Biochemist: The target is a protein adenylyltransferase, possibly one domain of it: MNALIRSRKKQIEAFCKEWNIRELQVFGSVTTNNFGPQSDIDIVVDFPKGSRHTLIQLARMEEDLERIFGRRVDLLTRQAVEQSRNYIRKKSILASLEKVYGA

The starting binder is a nanobody, numbered sequentially along its chain: EVQLLESGGGEVQPGGSLRLSCAASGFTVSDYLMSWYRQAPGKQREWVSTIDSGGNTEYAESVKGRFTISRDNAKNTLYLQMSSLRAEDTAVYYCAKLDQYSEFTFNFYRSWGQGTLVTVKP

Co-folded model of the target and the binder:
């Protein structure tokens, strides 16, 4: 687990509790040795079944995460990843997930 | 060219009211998430309120029941009606247009106005 992620663990937990997030995972460069000061943080969030979130709420989540990490984040929902018709990207994301929060 | 021009700021007494306006050009306000933010001296810019394309609104807890976001589609203008103003509401208020980069990700680019100052006297 990347040191940036570890150092923000308490803030990430508070964020997930506030938004009722079941699971938060990272992928992409943050899970590799290629992560640098200019790298975005790629994040997948999963919500309990029956959860409904507005686009306003998703925009607020994205902003909160950027404040936590001090850089750009790419926020995805698990549903959006699984429903994606870009099968190469979907497979790549699902193969590289690293759990940060949840069961 | 996207432009956002805030107006309506000024000095008010505690408990007073102001209406802020954000005149938009280069896009249609009702097509986007439109937000108000504020920045008090020495503090980070904080979210105040957002209205979406369907007219749904959300507010920061500190302003709920006192502030109302709205828009006038004919005038292409976003509003923030502020009432029961308090000293802690003193800030520069910014209008923002939120652009989603991709339908696959929830990344947003924010276009900002220049801001309008609201001062609530002690």

Where do they meet?

Structural biologist: The binder's CDR2 sits against target Ile56, while its framework meets the same helix at Arg60 and Glu63. CDR3 spans that helix and the target strand around Leu75, reaching as far as Ile93. All structures and binding changes here are computed, and none is confirmed by measurement.

Biochemist: Does the first swap, F108W, enhance binding to the target?

Structural biologist: No, predicted binding is essentially unaltered. In CDR3, Phe108 rests against target Leu55 and Ala59. The larger tryptophan keeps Ala59 but trades Leu55 for target Leu58 and Glu62, apparently an even exchange. The starting design remains the running best.

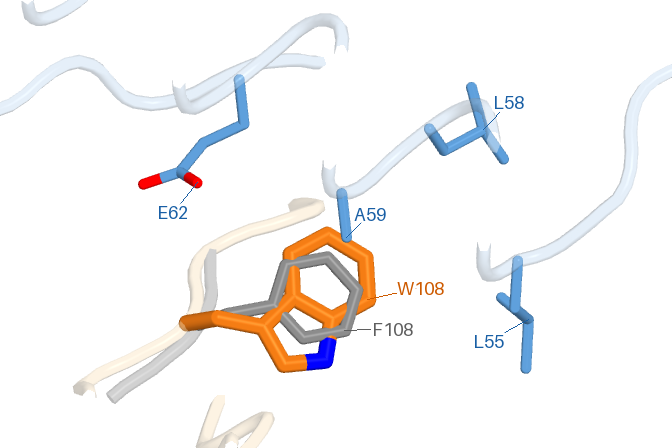
F108W is shown with the old side chain in gray, the new one in orange, and target Leu55, Leu58, Ala59 and Glu62 in blue. These views use one predicted model apiece and draw its polar contacts as dashes; the text goes by what most predictions agree on, which may be fewer bonds.

Biochemist: What is the expected outcome of E58M + F106R relative to the running best?

Structural biologist: Likely much impaired. In CDR2, methionine loses Glu58's hydrogen bond to target Thr54. In CDR3, arginine loses Phe106's packing against target Leu55, Leu58, Leu75 and Thr77, along with its backbone hydrogen bond to Leu75. A charge probably suits that greasy patch poorly, but this step cannot separate the two swaps.

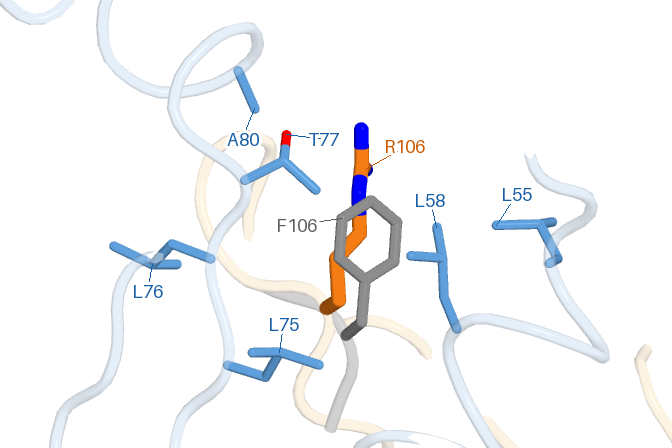
F106R is shown with target Leu55, Leu58, Leu75 and Thr77.

Biochemist: Suppose D52Y + E58L were introduced. What would happen to binding?

Structural biologist: It would probably weaken sharply. Binder Asp52 and Glu58 both lie against target Ile56, and both become more hydrophobic. The variant cannot be placed reliably on the target, so there are no new contacts to explain the loss or assign it to either swap.

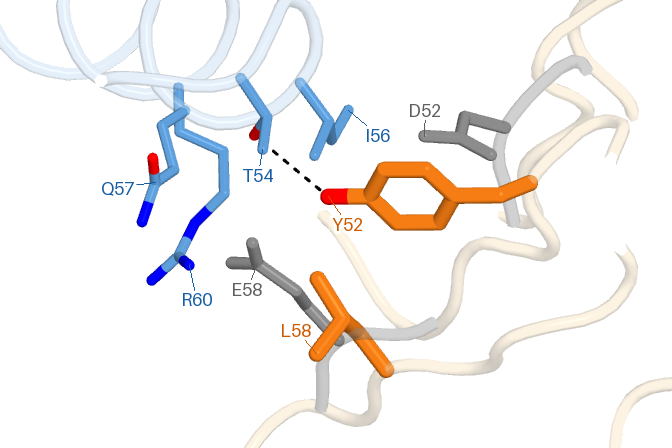
D52Y + E58L is shown with target Thr54, Ile56, Gln57 and Arg60.

Biochemist: Does F106Y retain, exceed or fall short of the running best's binding?

Structural biologist: It is predicted to exceed it, and Tyr106 is carried forward. The ring gives up target Thr77 but stays against Leu55, Leu58 and Leu75, with the backbone bond intact. Next door, binder Asn107 exchanges a hydrogen bond to the target's Leu75 backbone for one to Arg72. That rearrangement may help, though the added hydroxyl has no evident partner.

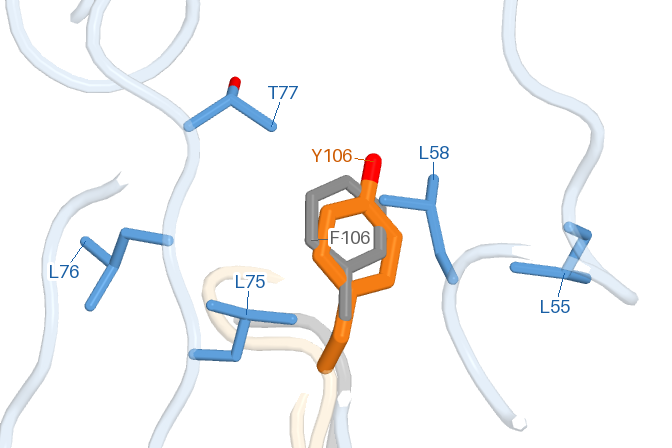
F106Y is shown with target Leu55, Leu58, Leu75 and Thr77.

Biochemist: Does Y106G enhance binding?

Structural biologist: No, it greatly reduces predicted binding. Glycine only grazes the target, losing both the packing against the leucines and the backbone bond to target Leu75. The ring probably fills this patch and also steadies the loop against the strand.

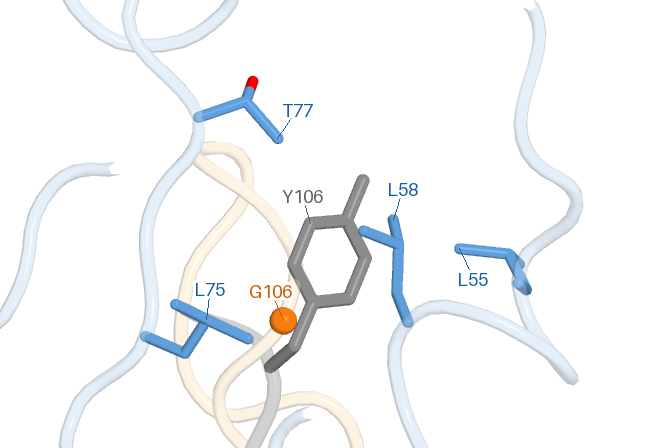
Y106G is shown with target Leu55, Leu58, Leu75 and Thr77.

Biochemist: What outcome is expected for R110E?

Structural biologist: Binding is likely severely impaired. In CDR3, Arg110 forms salt bridges with target Glu62 and Glu63 and a hydrogen bond to the backbone of Ala59. The variant has no dependable bound model, but a glutamate facing those acids would presumably be repelled.

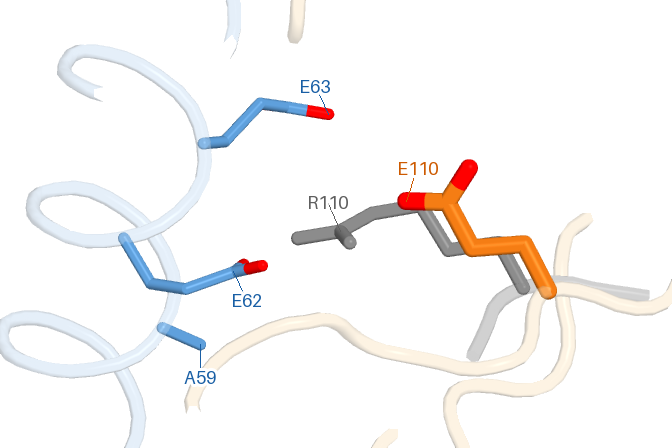
R110E is laid onto the earlier design's pose, with target Ala59, Glu62 and Glu63.

Biochemist: Suppose the binder carried F108K. What would happen?

Structural biologist: Binding would probably become far weaker. In the running best, Phe108 covers target Leu55, Ala59 and Glu62. Lysine could in principle pair with the glutamate, but it is probably a poor substitute for a broad nonpolar ring. How this variant would sit is uncertain.

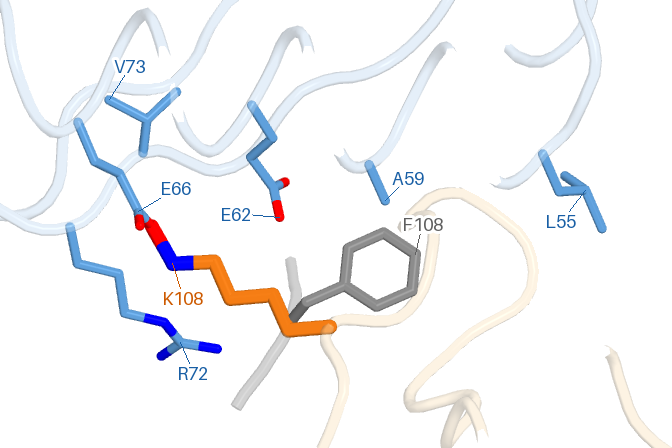
F108K is shown with target Leu55, Ala59, Glu62 and Glu66.

Biochemist: Does Q100R match, exceed or fall short of the running best?

Structural biologist: It exceeds it in predicted binding, so Arg100 joins Tyr106. In CDR3, Gln100 only brushes target Leu55, whereas arginine settles against it. No salt bridge appears, so the longer side chain may help through packing. The gain comes despite binder Arg110 losing its bond to the target's Ala59 backbone.

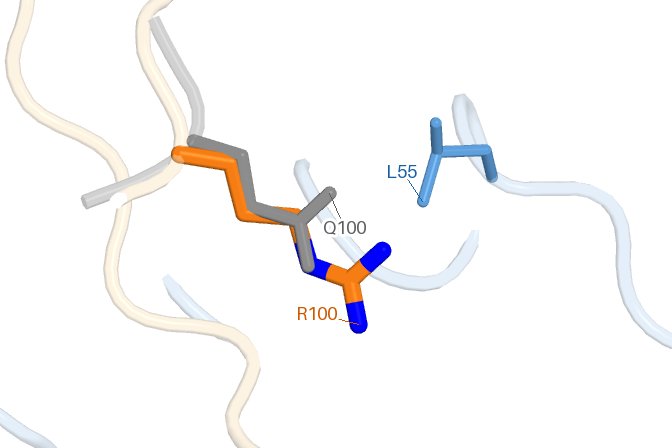
Q100R is shown with target Leu55.

Biochemist: Does F108A strengthen binding?

Structural biologist: No, it is predicted to reduce binding drastically. Only a methyl group remains where the binder's ring lies against target Leu55, Ala59 and Glu62. That plausibly leaves a gap, although the modelled complex is too uncertain to show one.

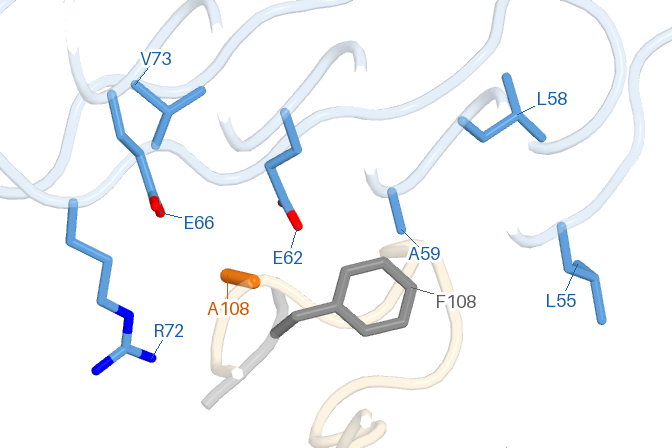
F108A is shown with target Leu55, Ala59, Glu62 and Arg72.

Biochemist: How is T50V expected to compare with the running best?

Structural biologist: Binding is likely much impaired. At this CDR2 position, threonine and valine are similar in size, and both touch target Ile56. Elsewhere, however, binder Glu58 loses its bond to target Thr54, Phe108 its backbone bond to target Arg72, and Arg110 its packing against target Glu63. The threonine hydroxyl may help set how the binder sits.

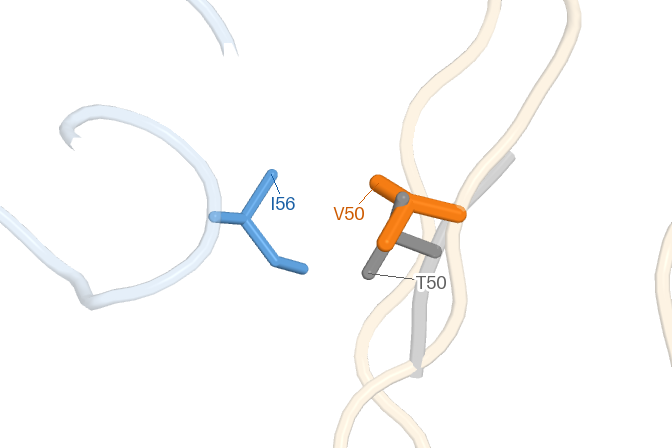
T50V is shown with target Ile56.

Biochemist: What would happen if N107R were introduced?

Structural biologist: Binding would likely improve, and Arg107 enters the running best. In CDR3, Asn107 hydrogen-bonds to target Arg72 and Asp74. Arginine instead makes salt bridges with target Asp40 and Asp74, while the backbone of binder Phe108 gains a bond to target Glu62. The new side chain also lies against the positive target Arg72, but pairing with the acids seems to outweigh that repulsion.

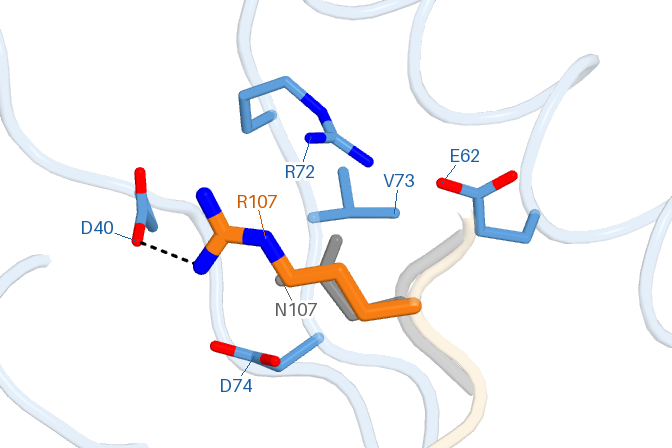
N107R is shown with target Asp40, Arg72 and Asp74.

Biochemist: Does F104M retain, exceed or fall short of that binding?

Structural biologist: It is predicted to fall short. In CDR3, Phe104 nestles among target Leu76, Val81, Arg89 and Ile93, and methionine keeps only Arg89. Although hydrophobic, a thin, flexible chain apparently cannot cover this patch as the ring does.

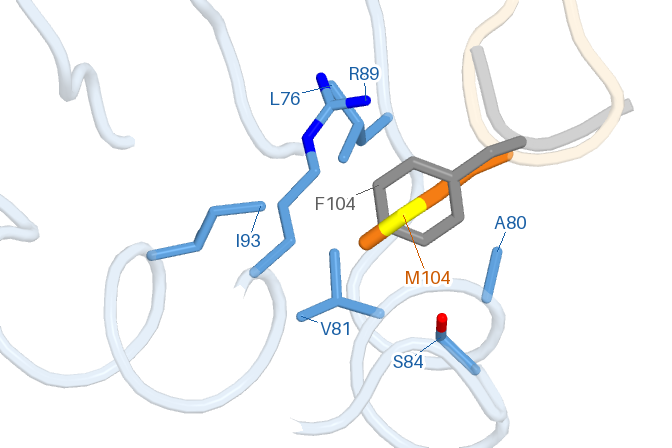
F104M is shown with target Leu76, Val81, Arg89 and Ile93.

Biochemist: Does F108L enhance binding?

Structural biologist: No, computed binding drops steeply, and no trustworthy bound arrangement emerges. Leucine preserves the nonpolar character that binder Phe108 presents to target Leu55, Ala59 and Glu62, but it is smaller and branched. Since tryptophan is tolerated while lysine, alanine and leucine are not, the site seems to need a large aromatic face.

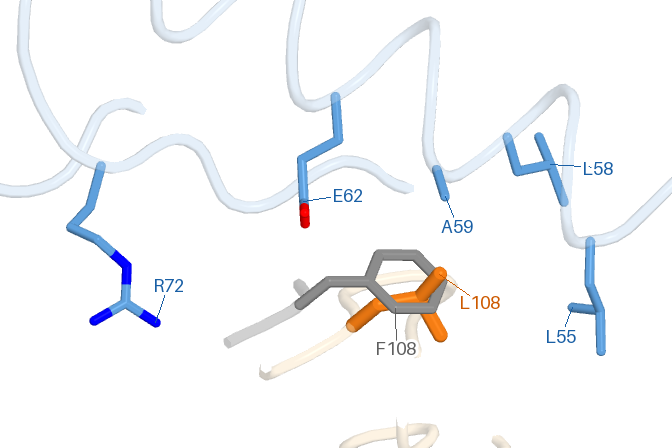
F108L is shown with target Leu55, Ala59, Glu62 and Arg72.

Biochemist: What is the expected result of D52F?

Structural biologist: Binding is likely greatly impaired. Phenylalanine keeps binder Asp52's contact with target Ile56 and adds Thr54, and further packing appears elsewhere. However, binder Phe108 loses both its packing and its backbone bond with target Glu62. Extra bulk in CDR2 may shift the binder at CDR3's expense, so added contacts need not mean a better fit.

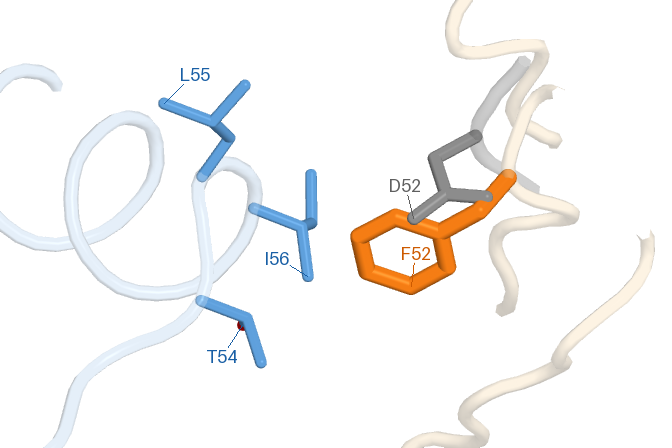
D52F is shown with target Thr54, Leu55 and Ile56.

Biochemist: Suppose the next step were R100I. How would binding respond?

Structural biologist: It would probably weaken a great deal. In the current running best, Arg100 only skims target Leu55, as does isoleucine, while binder Phe108 gains contact with target Leu58. These contacts do not explain the loss. They suggest that arginine offers something beyond packing, perhaps its charge or an effect on loop shape.

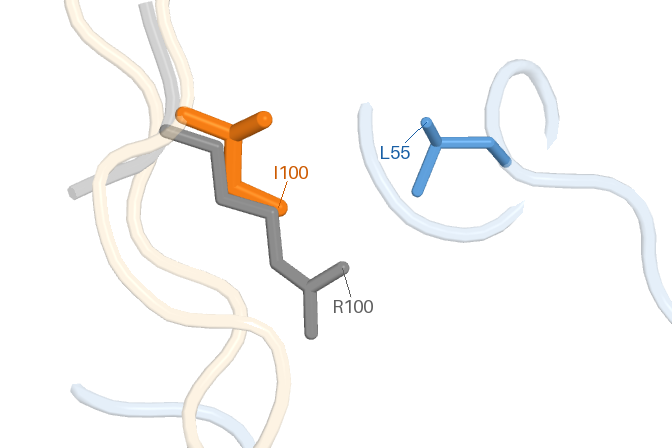
R100I is shown with target Leu55.

Biochemist: Does E58L + Y109D retain, exceed or fall short of the running best's binding?

Structural biologist: It is predicted to exceed it, and both swaps are kept. Binder Leu58 stays against target Ile56 but lacks glutamate's hydrogen bond to Thr54. In CDR3, Asp109 replaces tyrosine's packing against target Arg72 with a salt bridge, while binder Arg110 comes near the similarly charged target Arg60. The new bridge may ease the crowding of positive charge around binder Arg107, but neither swap is tried alone, so neither can take the credit.

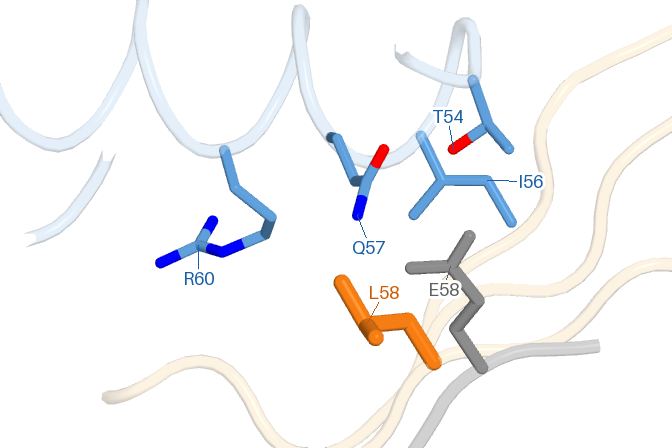
E58L is shown with target Thr54, Ile56, Gln57 and Arg60.

Biochemist: On this background, does F104M enhance binding?

Structural biologist: No, it again reduces predicted binding. Methionine now reaches target Leu76 as well as Arg89, but still misses Val81 and Ile93. Seeing this on both backgrounds supports the idea that the ring's breadth matters.

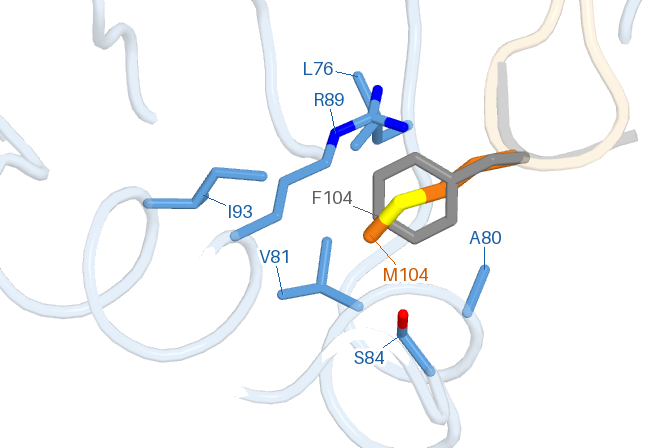
F104M is shown with target Leu76, Val81, Arg89 and Ile93.

Biochemist: What is the expected outcome of Y106Q?

Structural biologist: Binding is likely much impaired. Glutamine preserves the backbone bond to target Leu75 and the contacts with target Leu58 and Leu75, but loses Leu55. Backbone pairing therefore seems insufficient without an aromatic ring spanning the leucines.

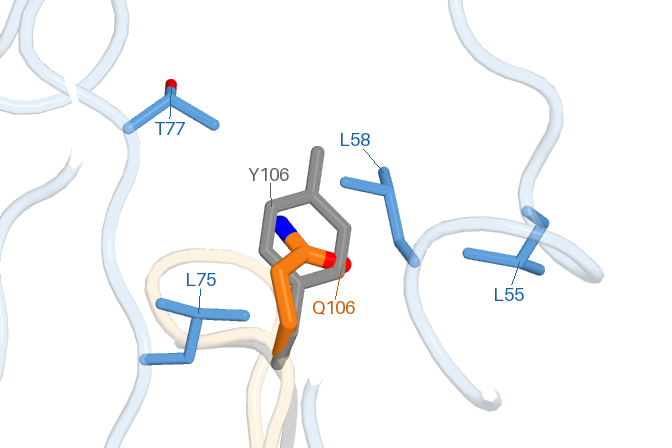
Y106Q is shown with target Leu55, Leu58, Leu75 and Thr77.

Biochemist: Which design comes out best overall?

Structural biologist: The one carrying E58L + Q100R + F106Y + N107R + Y109D. It is predicted to bind far better than the start, and its interface is modelled with confidence. Its sequence is: EVQLLESGGGEVQPGGSLRLSCAASGFTVSDYLMSWYRQAPGKQREWVSTIDSGGNTLYAESVKGRFTISRDNAKNTLYLQMSSLRAEDTAVYYCAKLDRYSEFTYRFDRSWGQGTLVTVKP

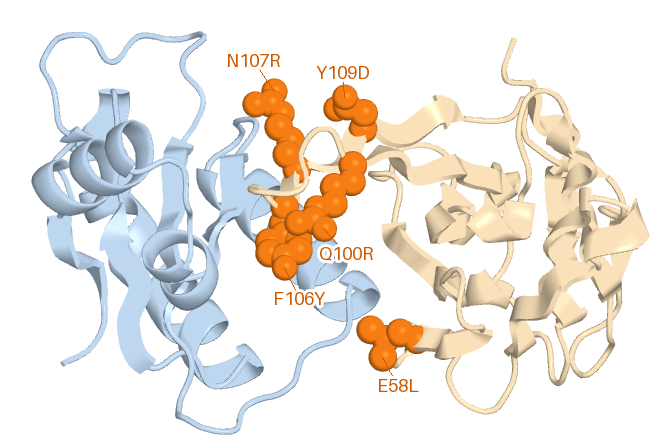
The whole final complex is shown with the target in pale blue, the binder in pale orange, and the side chains that differ from the start as orange spheres.

Biochemist: What does this target want from a binder?

Structural biologist: The predictions favor an aromatic core in CDR3. Binder Phe104 covers target Leu76, Val81, Arg89 and Ile93. Binder position 106, preferably tyrosine, spans target Leu55, Leu58 and Leu75 while its backbone pairs with the strand. Binder position 108 takes phenylalanine or tryptophan against the helix at target Ala59.

Around that core, they favor complementary charges: binder Arg107 for target Asp40 and Asp74, and binder Arg110 for target Glu62 and Glu63. Binder Asp109, facing target Arg72, is favored in combination with binder Leu58. Arginine is also preferred at binder position 100, for less clear reasons.

They argue against replacing the core rings with nonaromatic side chains, even hydrophobic ones, or reversing the charge at binder position 110. Beside target Ile56, they favor keeping the binder's small, polar Thr50 and Asp52, where the greasier replacements tried are expected to weaken binding sharply.